An arginine near the start of a helix is the most distinctive residue of the site considered here, offering both a long, charged side chain and a stretch of polar backbone. It belongs to an XRE family transcriptional regulator from Ammonifex degensii, whose sequence here may represent a single domain. The binder is a 126-residue nanobody. All structures and binding effects are computed estimates that await experimental confirmation.

Target sequence: MKLTRLKLLRLRRGLTCAEVARKLGYQRTYLSAIENGSVRAGEALRKTLAHFFACGEHELFDESGYARPE

Starting design: QVQLVESGGGPVEAGGSLRLSCAASGRFFSNFYMAWFRQAPGKEREFLSVLVWSSGTTSIADSVKGRFTMSRDPAKITVYLQMNGLKPEDTAVYYCAAVQDDDSDDDSDEGDVRDWGQGTQVTVSS

Numbering is sequential along each chain and follows no antibody scheme. At the outset, binder Tyr33 and Phe47 rest against a target helix bearing Lys7, Leu8 and Arg12, while the acidic CDR3 loop reaches target Lys7, Arg10, Gly14, Thr16 and that arginine, Arg28. Each mutant is made from, and compared with, the best design so far, called the working design.

## Mutant 1: p.Tyr33Gln

The prediction is that p.Tyr33Gln, in CDR1, strengthens binding. Tyrosine lies against target Leu3 and Lys7, whereas glutamine meets Leu11. Binder Phe37 and Val99 gain packing on target Arg12 and Thr16, and the salt bridge to target Arg10 passes from binder Asp112 to Asp101, which leaves target Lys7. The slimmer side chain may let the binder settle differently. The change is kept.

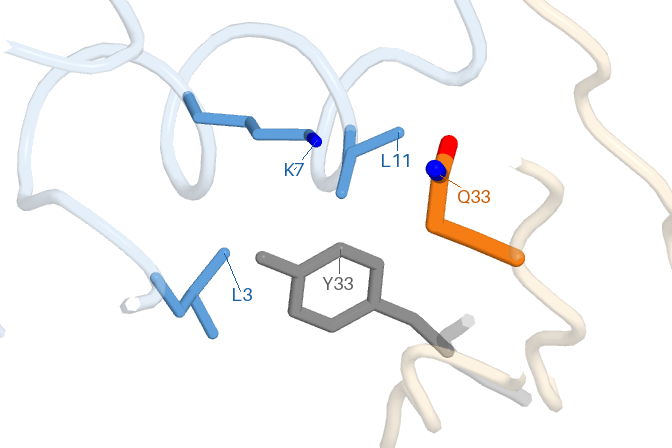
p.Tyr33Gln beside target Leu3, Lys7 and Leu11, with the old side chain gray, the new one orange and target residues blue. Only one of the repeated predictions is pictured each time, with dashes for its possible hydrogen bonds; the text goes by what most predictions agree on, which may be fewer bonds.

## Mutant 2: p.Met34Leu and p.Arg114Val

With p.Met34Leu and p.Arg114Val, predicted binding deteriorates sharply, and no reliable complex emerges. Binder Met34 (CDR1) has no steady target contact, but Arg114 (CDR3) hydrogen-bonds to the target Gly14 backbone and pairs with Glu19. Valine's side chain can do neither, a plausible cause, although the changes are not separated.

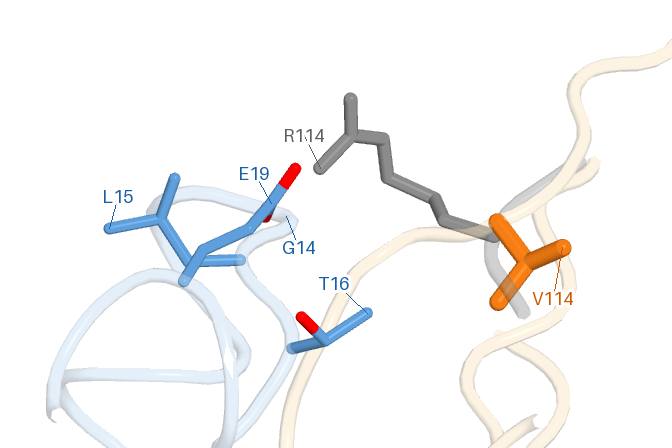
p.Arg114Val, overlaid on the earlier pose, with target Gly14, Leu15, Thr16 and Glu19.

## Mutant 3: p.Gln33Leu

Carrying p.Gln33Leu, the binder forms a weaker modelled interaction than the working design. Position 33 leaves target Leu11 for Met1, and the packing gained by binder Phe37 and Val99 disappears. A nearby hydrophobic residue evidently does not guarantee that leucine will pack there; glutamine's unbranched, polar-tipped shape may fit better.

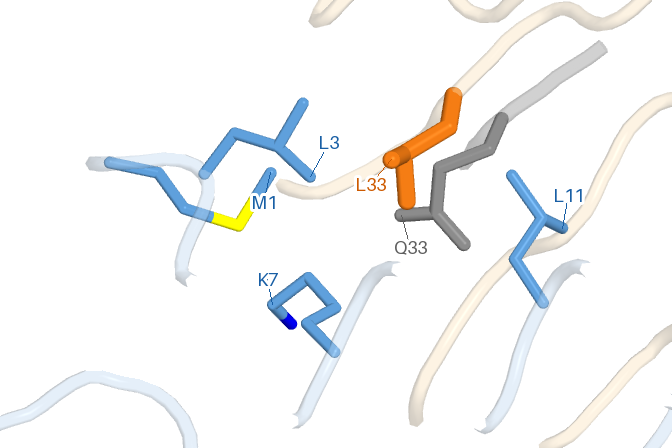
p.Gln33Leu with target Met1, Leu3, Lys7 and Leu11.

## Mutant 4: p.Asp112Pro

The CDR3 change p.Asp112Pro is expected to weaken binding. Aspartate sits against target Thr16 and Ala18 and hydrogen-bonds to the Ala18 backbone; proline keeps only Thr16. Binder Asp109 also loses its salt bridge to target Arg22. Proline has no polar side chain and restricts the backbone, either of which could unseat this segment.

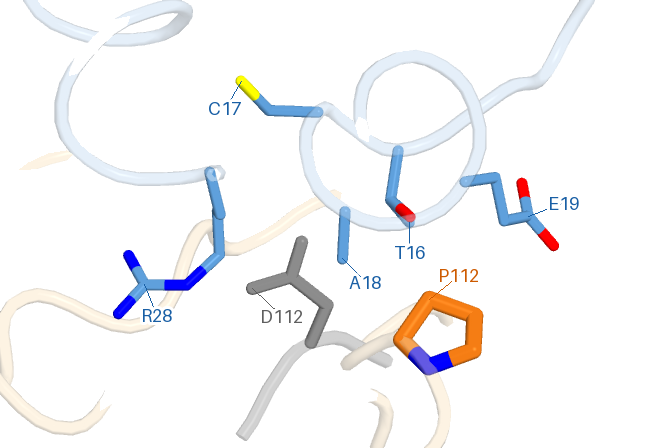
p.Asp112Pro with target Thr16, Cys17, Ala18, Glu19 and Arg28.

## Mutant 5: p.Val99Leu and p.Asp112Tyr

For p.Val99Leu with p.Asp112Tyr, computed binding falls far below that of the working design, and the binder has no dependable placement. Binder Val99 normally touches target Leu11 and Thr16, and Asp112 also abuts Thr16. Enlarging both may crowd this surface, but neither can be singled out.

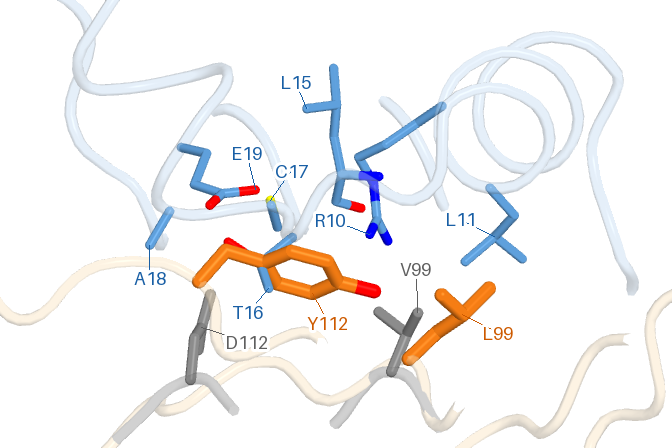
p.Val99Leu and p.Asp112Tyr, overlaid on the earlier pose, with target Arg10, Leu11 and Leu15 through Glu19.

## Mutant 6: p.Ser108Trp

Bearing p.Ser108Trp, the binder is predicted to interact far more weakly, without a well-defined binding position. This CDR3 serine only grazes target Arg28, so lost contacts do not explain the result. The large indole ring may be incompatible with the loop's bound shape.

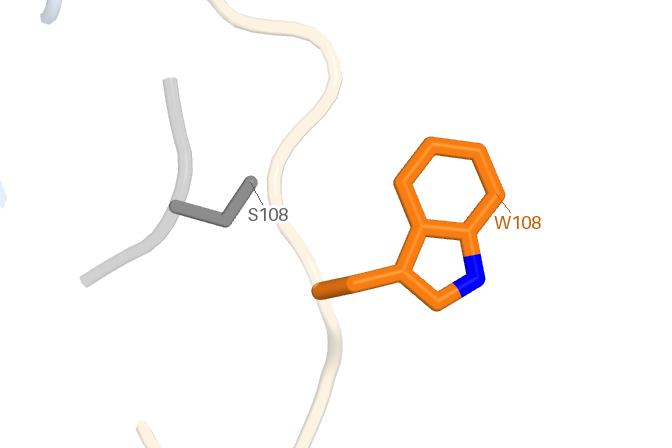
p.Ser108Trp, overlaid on the earlier pose, with no target residue near enough to draw.

## Mutant 7: p.Asp106Leu

The estimate is that p.Asp106Leu, also in CDR3, weakens binding. Aspartate's backbone hydrogen bond with target Arg28 gives way to glancing contact with Arg28 and Thr29. Binder Gln33 and Val99 also come away from target Leu11 and Thr16, suggesting that a hydrophobic residue here shifts more than its immediate surroundings.

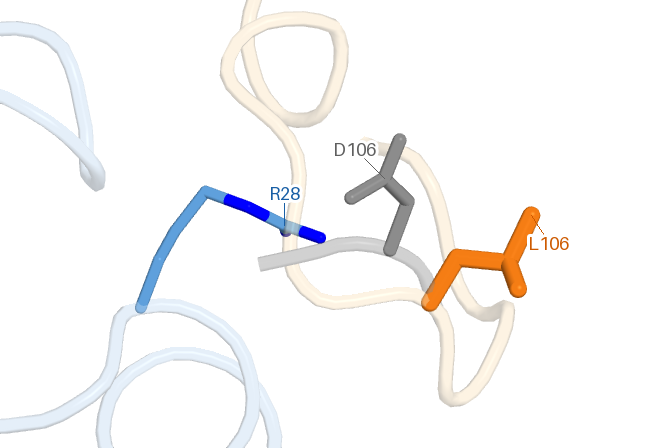
p.Asp106Leu with target Arg28.

## Mutant 8: p.Ser59Asn

With p.Ser59Asn in CDR2, predicted binding deteriorates. Both side chains lie against target Leu8 and hydrogen-bond to Glu70, so local contacts offer no explanation. Elsewhere, binder Phe37 and Val99 lose their packing and Asp101 releases the target Cys17 backbone; the larger amide may nudge the whole binder.

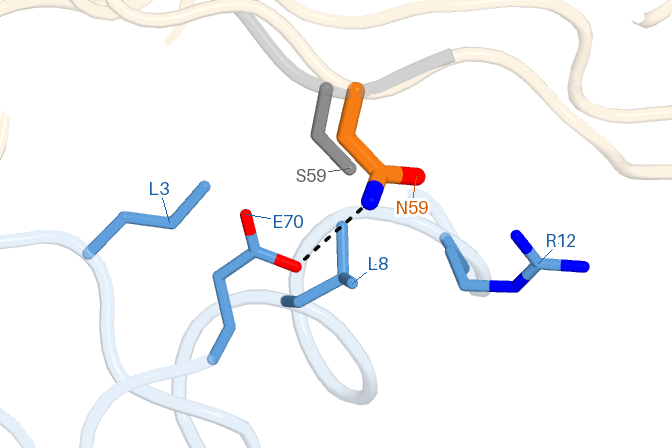
p.Ser59Asn with target Leu3, Leu8, Arg12 and Glu70.

## Mutant 9: p.Val99Phe and p.Asp101Glu

Carrying p.Val99Phe and p.Asp101Glu, the binder forms a stronger computed interaction. Phenylalanine keeps target Leu11 and trades Thr16 for Gly14, whose lack of a side chain may leave room for a ring. Position 101 exchanges target Arg10 and Cys17 for a hydrogen bond to Ser32, while remaining near the like charge of Glu35. The credit cannot be divided, and both changes join Gln33 in the working design.

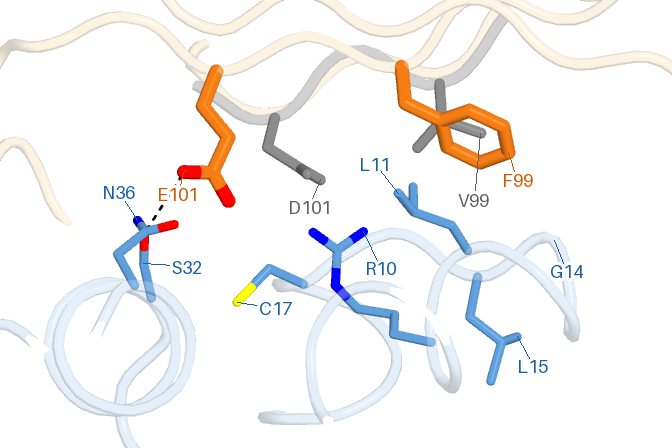
p.Val99Phe and p.Asp101Glu with target Arg10, Leu11, Gly14, Leu15, Cys17, Ser32 and Asn36.

## Mutant 10: p.Asp107Ala

The prediction is that p.Asp107Ala leaves binding about the same. This CDR3 aspartate touches target Gln27 and hydrogen-bonds to Arg28 and Thr29, whereas alanine scarcely reaches the target. Binder Asp102 and Asp109 pick up hydrogen bonds with Arg28, perhaps compensating. The change is not retained.

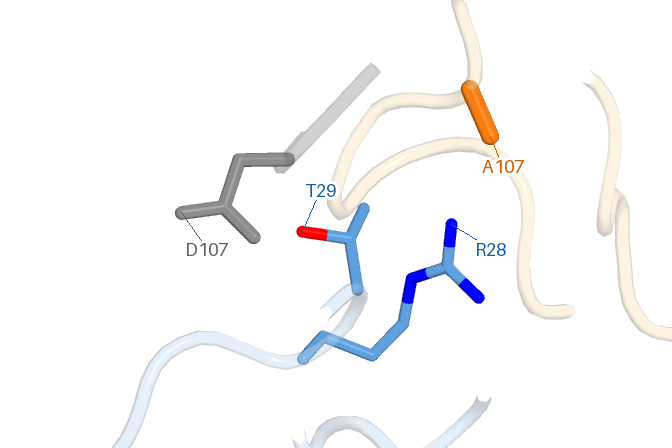
p.Asp107Ala with target Arg28 and Thr29, the earlier binder overlaid on the new pose.

## Mutant 11: p.Asp112Tyr

With p.Asp112Tyr, now tested alone on the updated working design, modelled binding declines. Aspartate hydrogen-bonds to the backbone of target Cys17 and Ala18; tyrosine only packs, against Cys17, Arg28 and Ser32. The ring probably holds its hydroxyl too far out to replace those bonds.

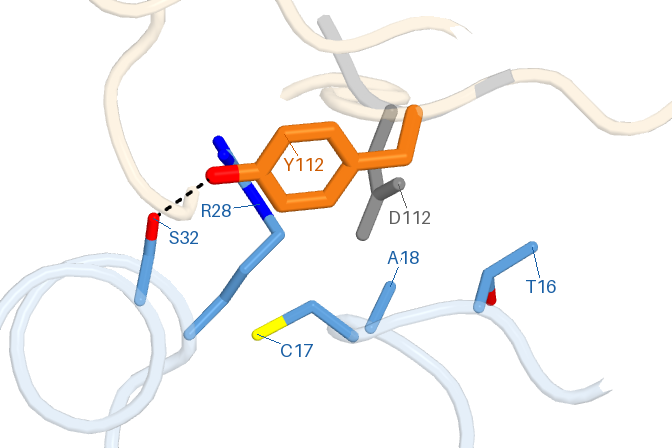
p.Asp112Tyr with target Thr16, Cys17, Ala18, Arg28 and Ser32.

## Mutant 12: p.Ser104Ile

With p.Ser104Ile in CDR3, the predicted interaction roughly matches that of the working design. Serine brushes target Arg28, and isoleucine brushes Arg28 and Thr29. The added hydrophobic surface apparently finds little to cover, and serine stays.

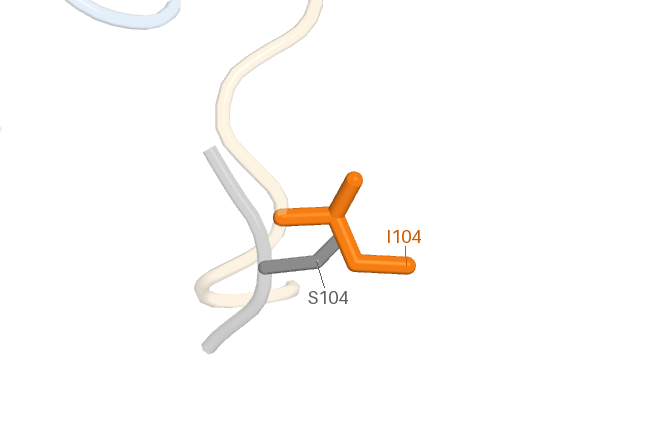
p.Ser104Ile, with no target residue near enough to draw.

## Mutant 13: p.Asp112Ser

The change p.Asp112Ser is expected to strengthen binding greatly. Serine keeps a hydrogen bond to the target Ala18 backbone and nestles against Thr16 and Ala18, giving up Cys17 and Arg28. Binder Glu101 now bonds to the Cys17 backbone and escapes target Glu35, while binder Asn31 and Gln33 gain target Ser32 and Lys7, respectively. A small, neutral hydroxyl plausibly satisfies the backbone without crowding an already acidic loop. The change is carried forward.

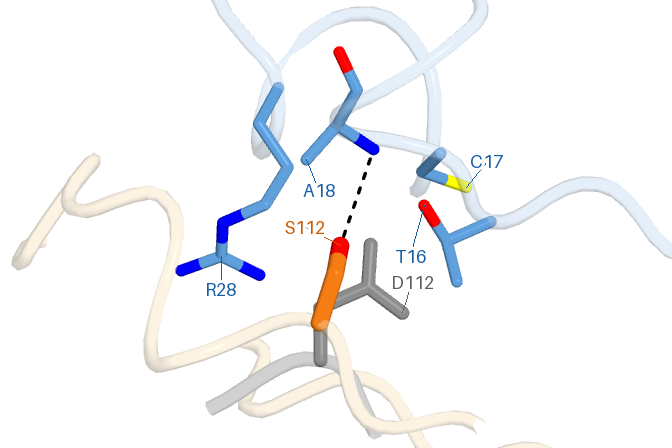
p.Asp112Ser with target Thr16, Cys17, Ala18 and Arg28.

## Mutant 14: p.Gln33Tyr and p.Phe99Val

With p.Gln33Tyr and p.Phe99Val, both reversions to starting residues, predicted binding deteriorates markedly. Tyrosine retains target Lys7 and Leu11 and even adds a hydrogen bond to Lys7, but valine loses Gly14. Hydrogen bonds from binder Asn31 to target Lys7 and Ser32, and from binder Asp103 to Ser32, also vanish. A local gain can thus accompany a wider loss, here attributable only to the pair.

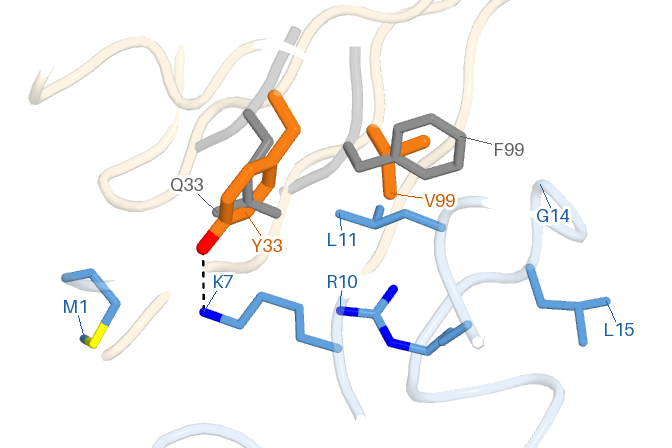
p.Gln33Tyr and p.Phe99Val with target Met1, Lys7, Arg10, Leu11, Gly14 and Leu15.

## Mutant 15: p.Ser112Leu

Carrying p.Ser112Leu, the binder forms a much weaker modelled interaction. Leucine touches target Ala18 and Arg28 but forfeits Thr16 and the Ala18 backbone bond. Binder Glu101 again approaches target Glu35, and binder Asn31 loses its hydrogen bonds. As with proline and tyrosine, packing seems a poor substitute for a short polar group here.

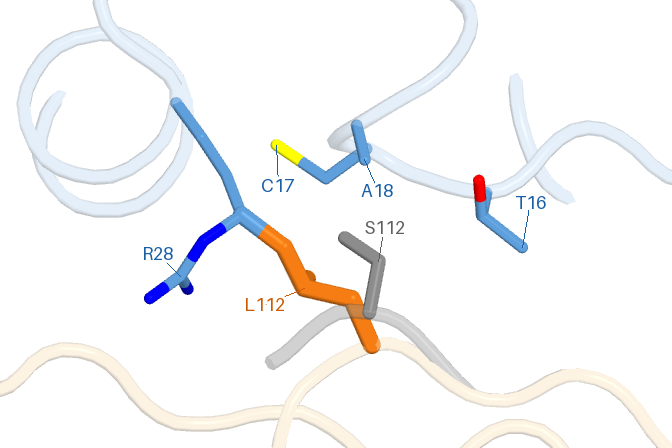
p.Ser112Leu with target Thr16, Cys17, Ala18 and Arg28.

## Mutant 16: p.Asp107Tyr

The estimate is that p.Asp107Tyr leaves binding essentially unchanged. Aspartate's bonds to the backbone of target Arg28 and Thr29 disappear, and tyrosine merely skims Gln27. Together with the alanine result, this suggests that position 107 contributes less than its contacts imply. Aspartate remains.

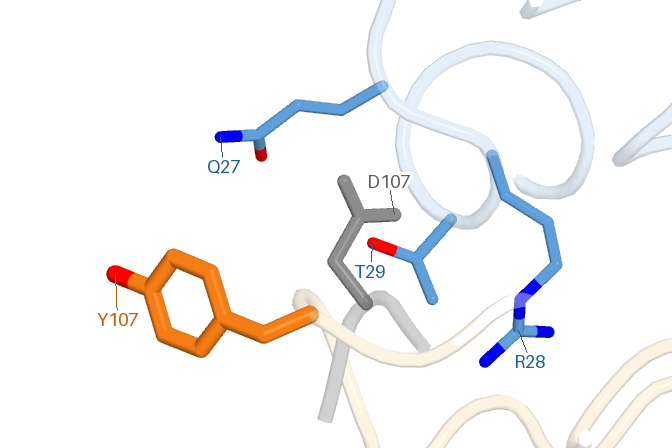
p.Asp107Tyr with target Gln27, Arg28 and Thr29.

## Mutant 17: p.Asp106Thr and p.Ser108Tyr

For p.Asp106Thr with p.Ser108Tyr, computed binding drops steeply, and no convincing complex forms. Both original residues make backbone hydrogen bonds with target Arg28, which presumably depend on loop shape. The result echoes the earlier single changes at these positions but does not apportion the loss.

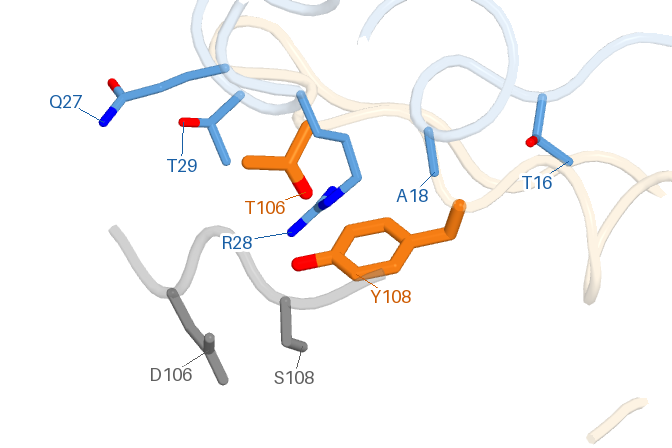
p.Asp106Thr and p.Ser108Tyr, overlaid on the earlier pose, with target Thr16, Ala18, Gln27, Arg28 and Thr29.

## Mutant 18: p.Ser54Leu

Bearing p.Ser54Leu in CDR2, the binder is predicted to interact about as strongly as the working design. Serine hydrogen-bonds to the backbone of target Met1, while leucine makes no lasting contact. A bond to a potentially mobile chain end may be worth little. The change is not adopted.

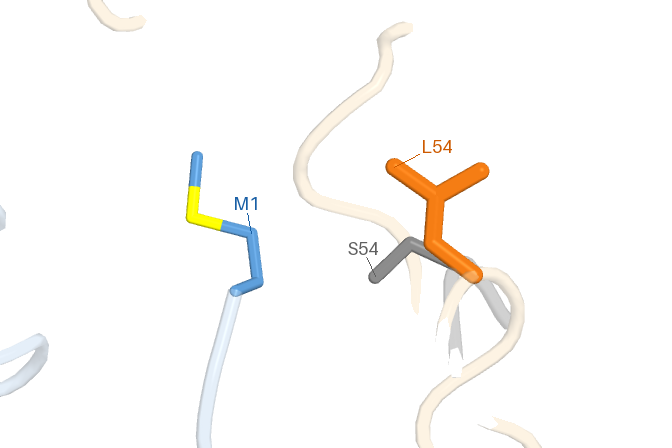
p.Ser54Leu with target Met1.

## Mutant 19: p.Phe99Arg and p.Asp109Val

The combination of p.Phe99Arg and p.Asp109Val is expected to weaken binding severely, leaving the binder's placement uncertain. Arginine replaces the ring on target Leu11 and Gly14 with a positive charge near target Lys7 and Arg10. Valine cannot maintain Asp109's salt bridge to target Arg22. Either or both could be responsible.

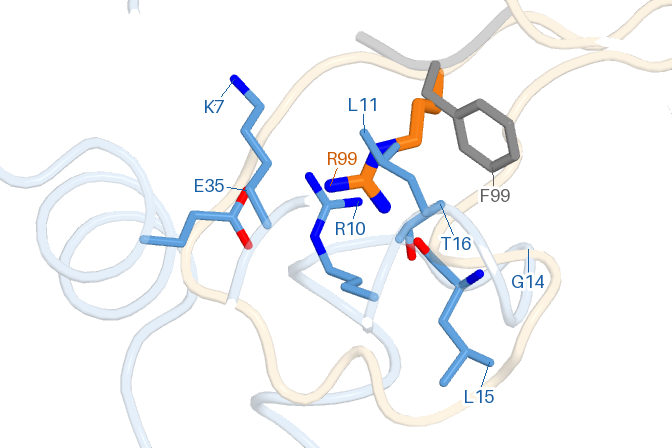
p.Phe99Arg, overlaid on the earlier pose, with target Lys7, Arg10, Leu11, Gly14, Leu15, Thr16 and Glu35.

## The resulting design

The best design overall is mutant 13, which carries p.Tyr33Gln, p.Val99Phe, p.Asp101Glu and p.Asp112Ser. It is predicted to bind far better than the starting design, with a confidently modelled interface.

Final sequence: QVQLVESGGGPVEAGGSLRLSCAASGRFFSNFQMAWFRQAPGKEREFLSVLVWSSGTTSIADSVKGRFTMSRDPAKITVYLQMNGLKPEDTAVYYCAAFQEDDSDDDSDEGSVRDWGQGTQVTVSS

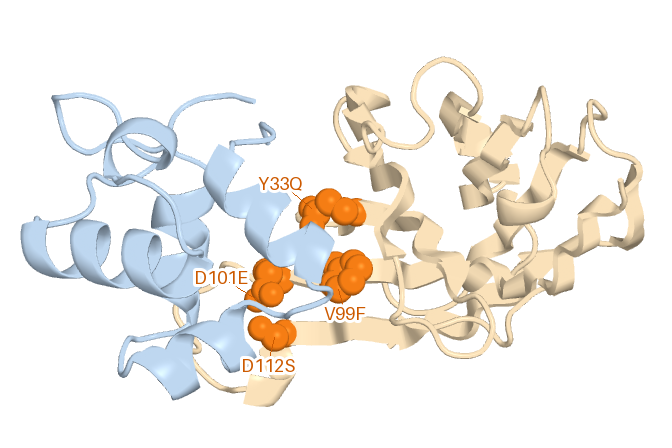
The whole final complex, with the target pale blue, the binder pale orange and side chains that differ from the start as orange spheres.

## What the target asks of a binder

The predictions favor a small, neutral hydrogen-bonding residue at binder position 112, against target Thr16 and Ala18. Serine outperforms aspartate, while proline, tyrosine and leucine each lower predicted binding. Around target Leu11, they favor glutamine at binder position 33 over tyrosine or leucine, and phenylalanine at 99, the latter supported only in combination with other changes.

The favored design also meets the target's charges: binder Glu101 pairs with target Arg10 and Arg28, Asp109 with Arg22, and Arg114 with Glu19, although none of these is tested alone. Framework Phe37 and Phe47, left unvaried, cover target Arg12, with Phe47 also on Leu8.

Around target Arg28, the predictions favor keeping binder Asp106 and Ser108, probably to preserve a loop shape that allows backbone hydrogen bonding, and they favor serine over asparagine at 59. Binder positions 54, 104 and 107 tolerate the substitutions tried without benefiting. The main things to avoid are bulky or hydrophobic side chains at 106, 108 and 112, and possibly a positive charge at 99.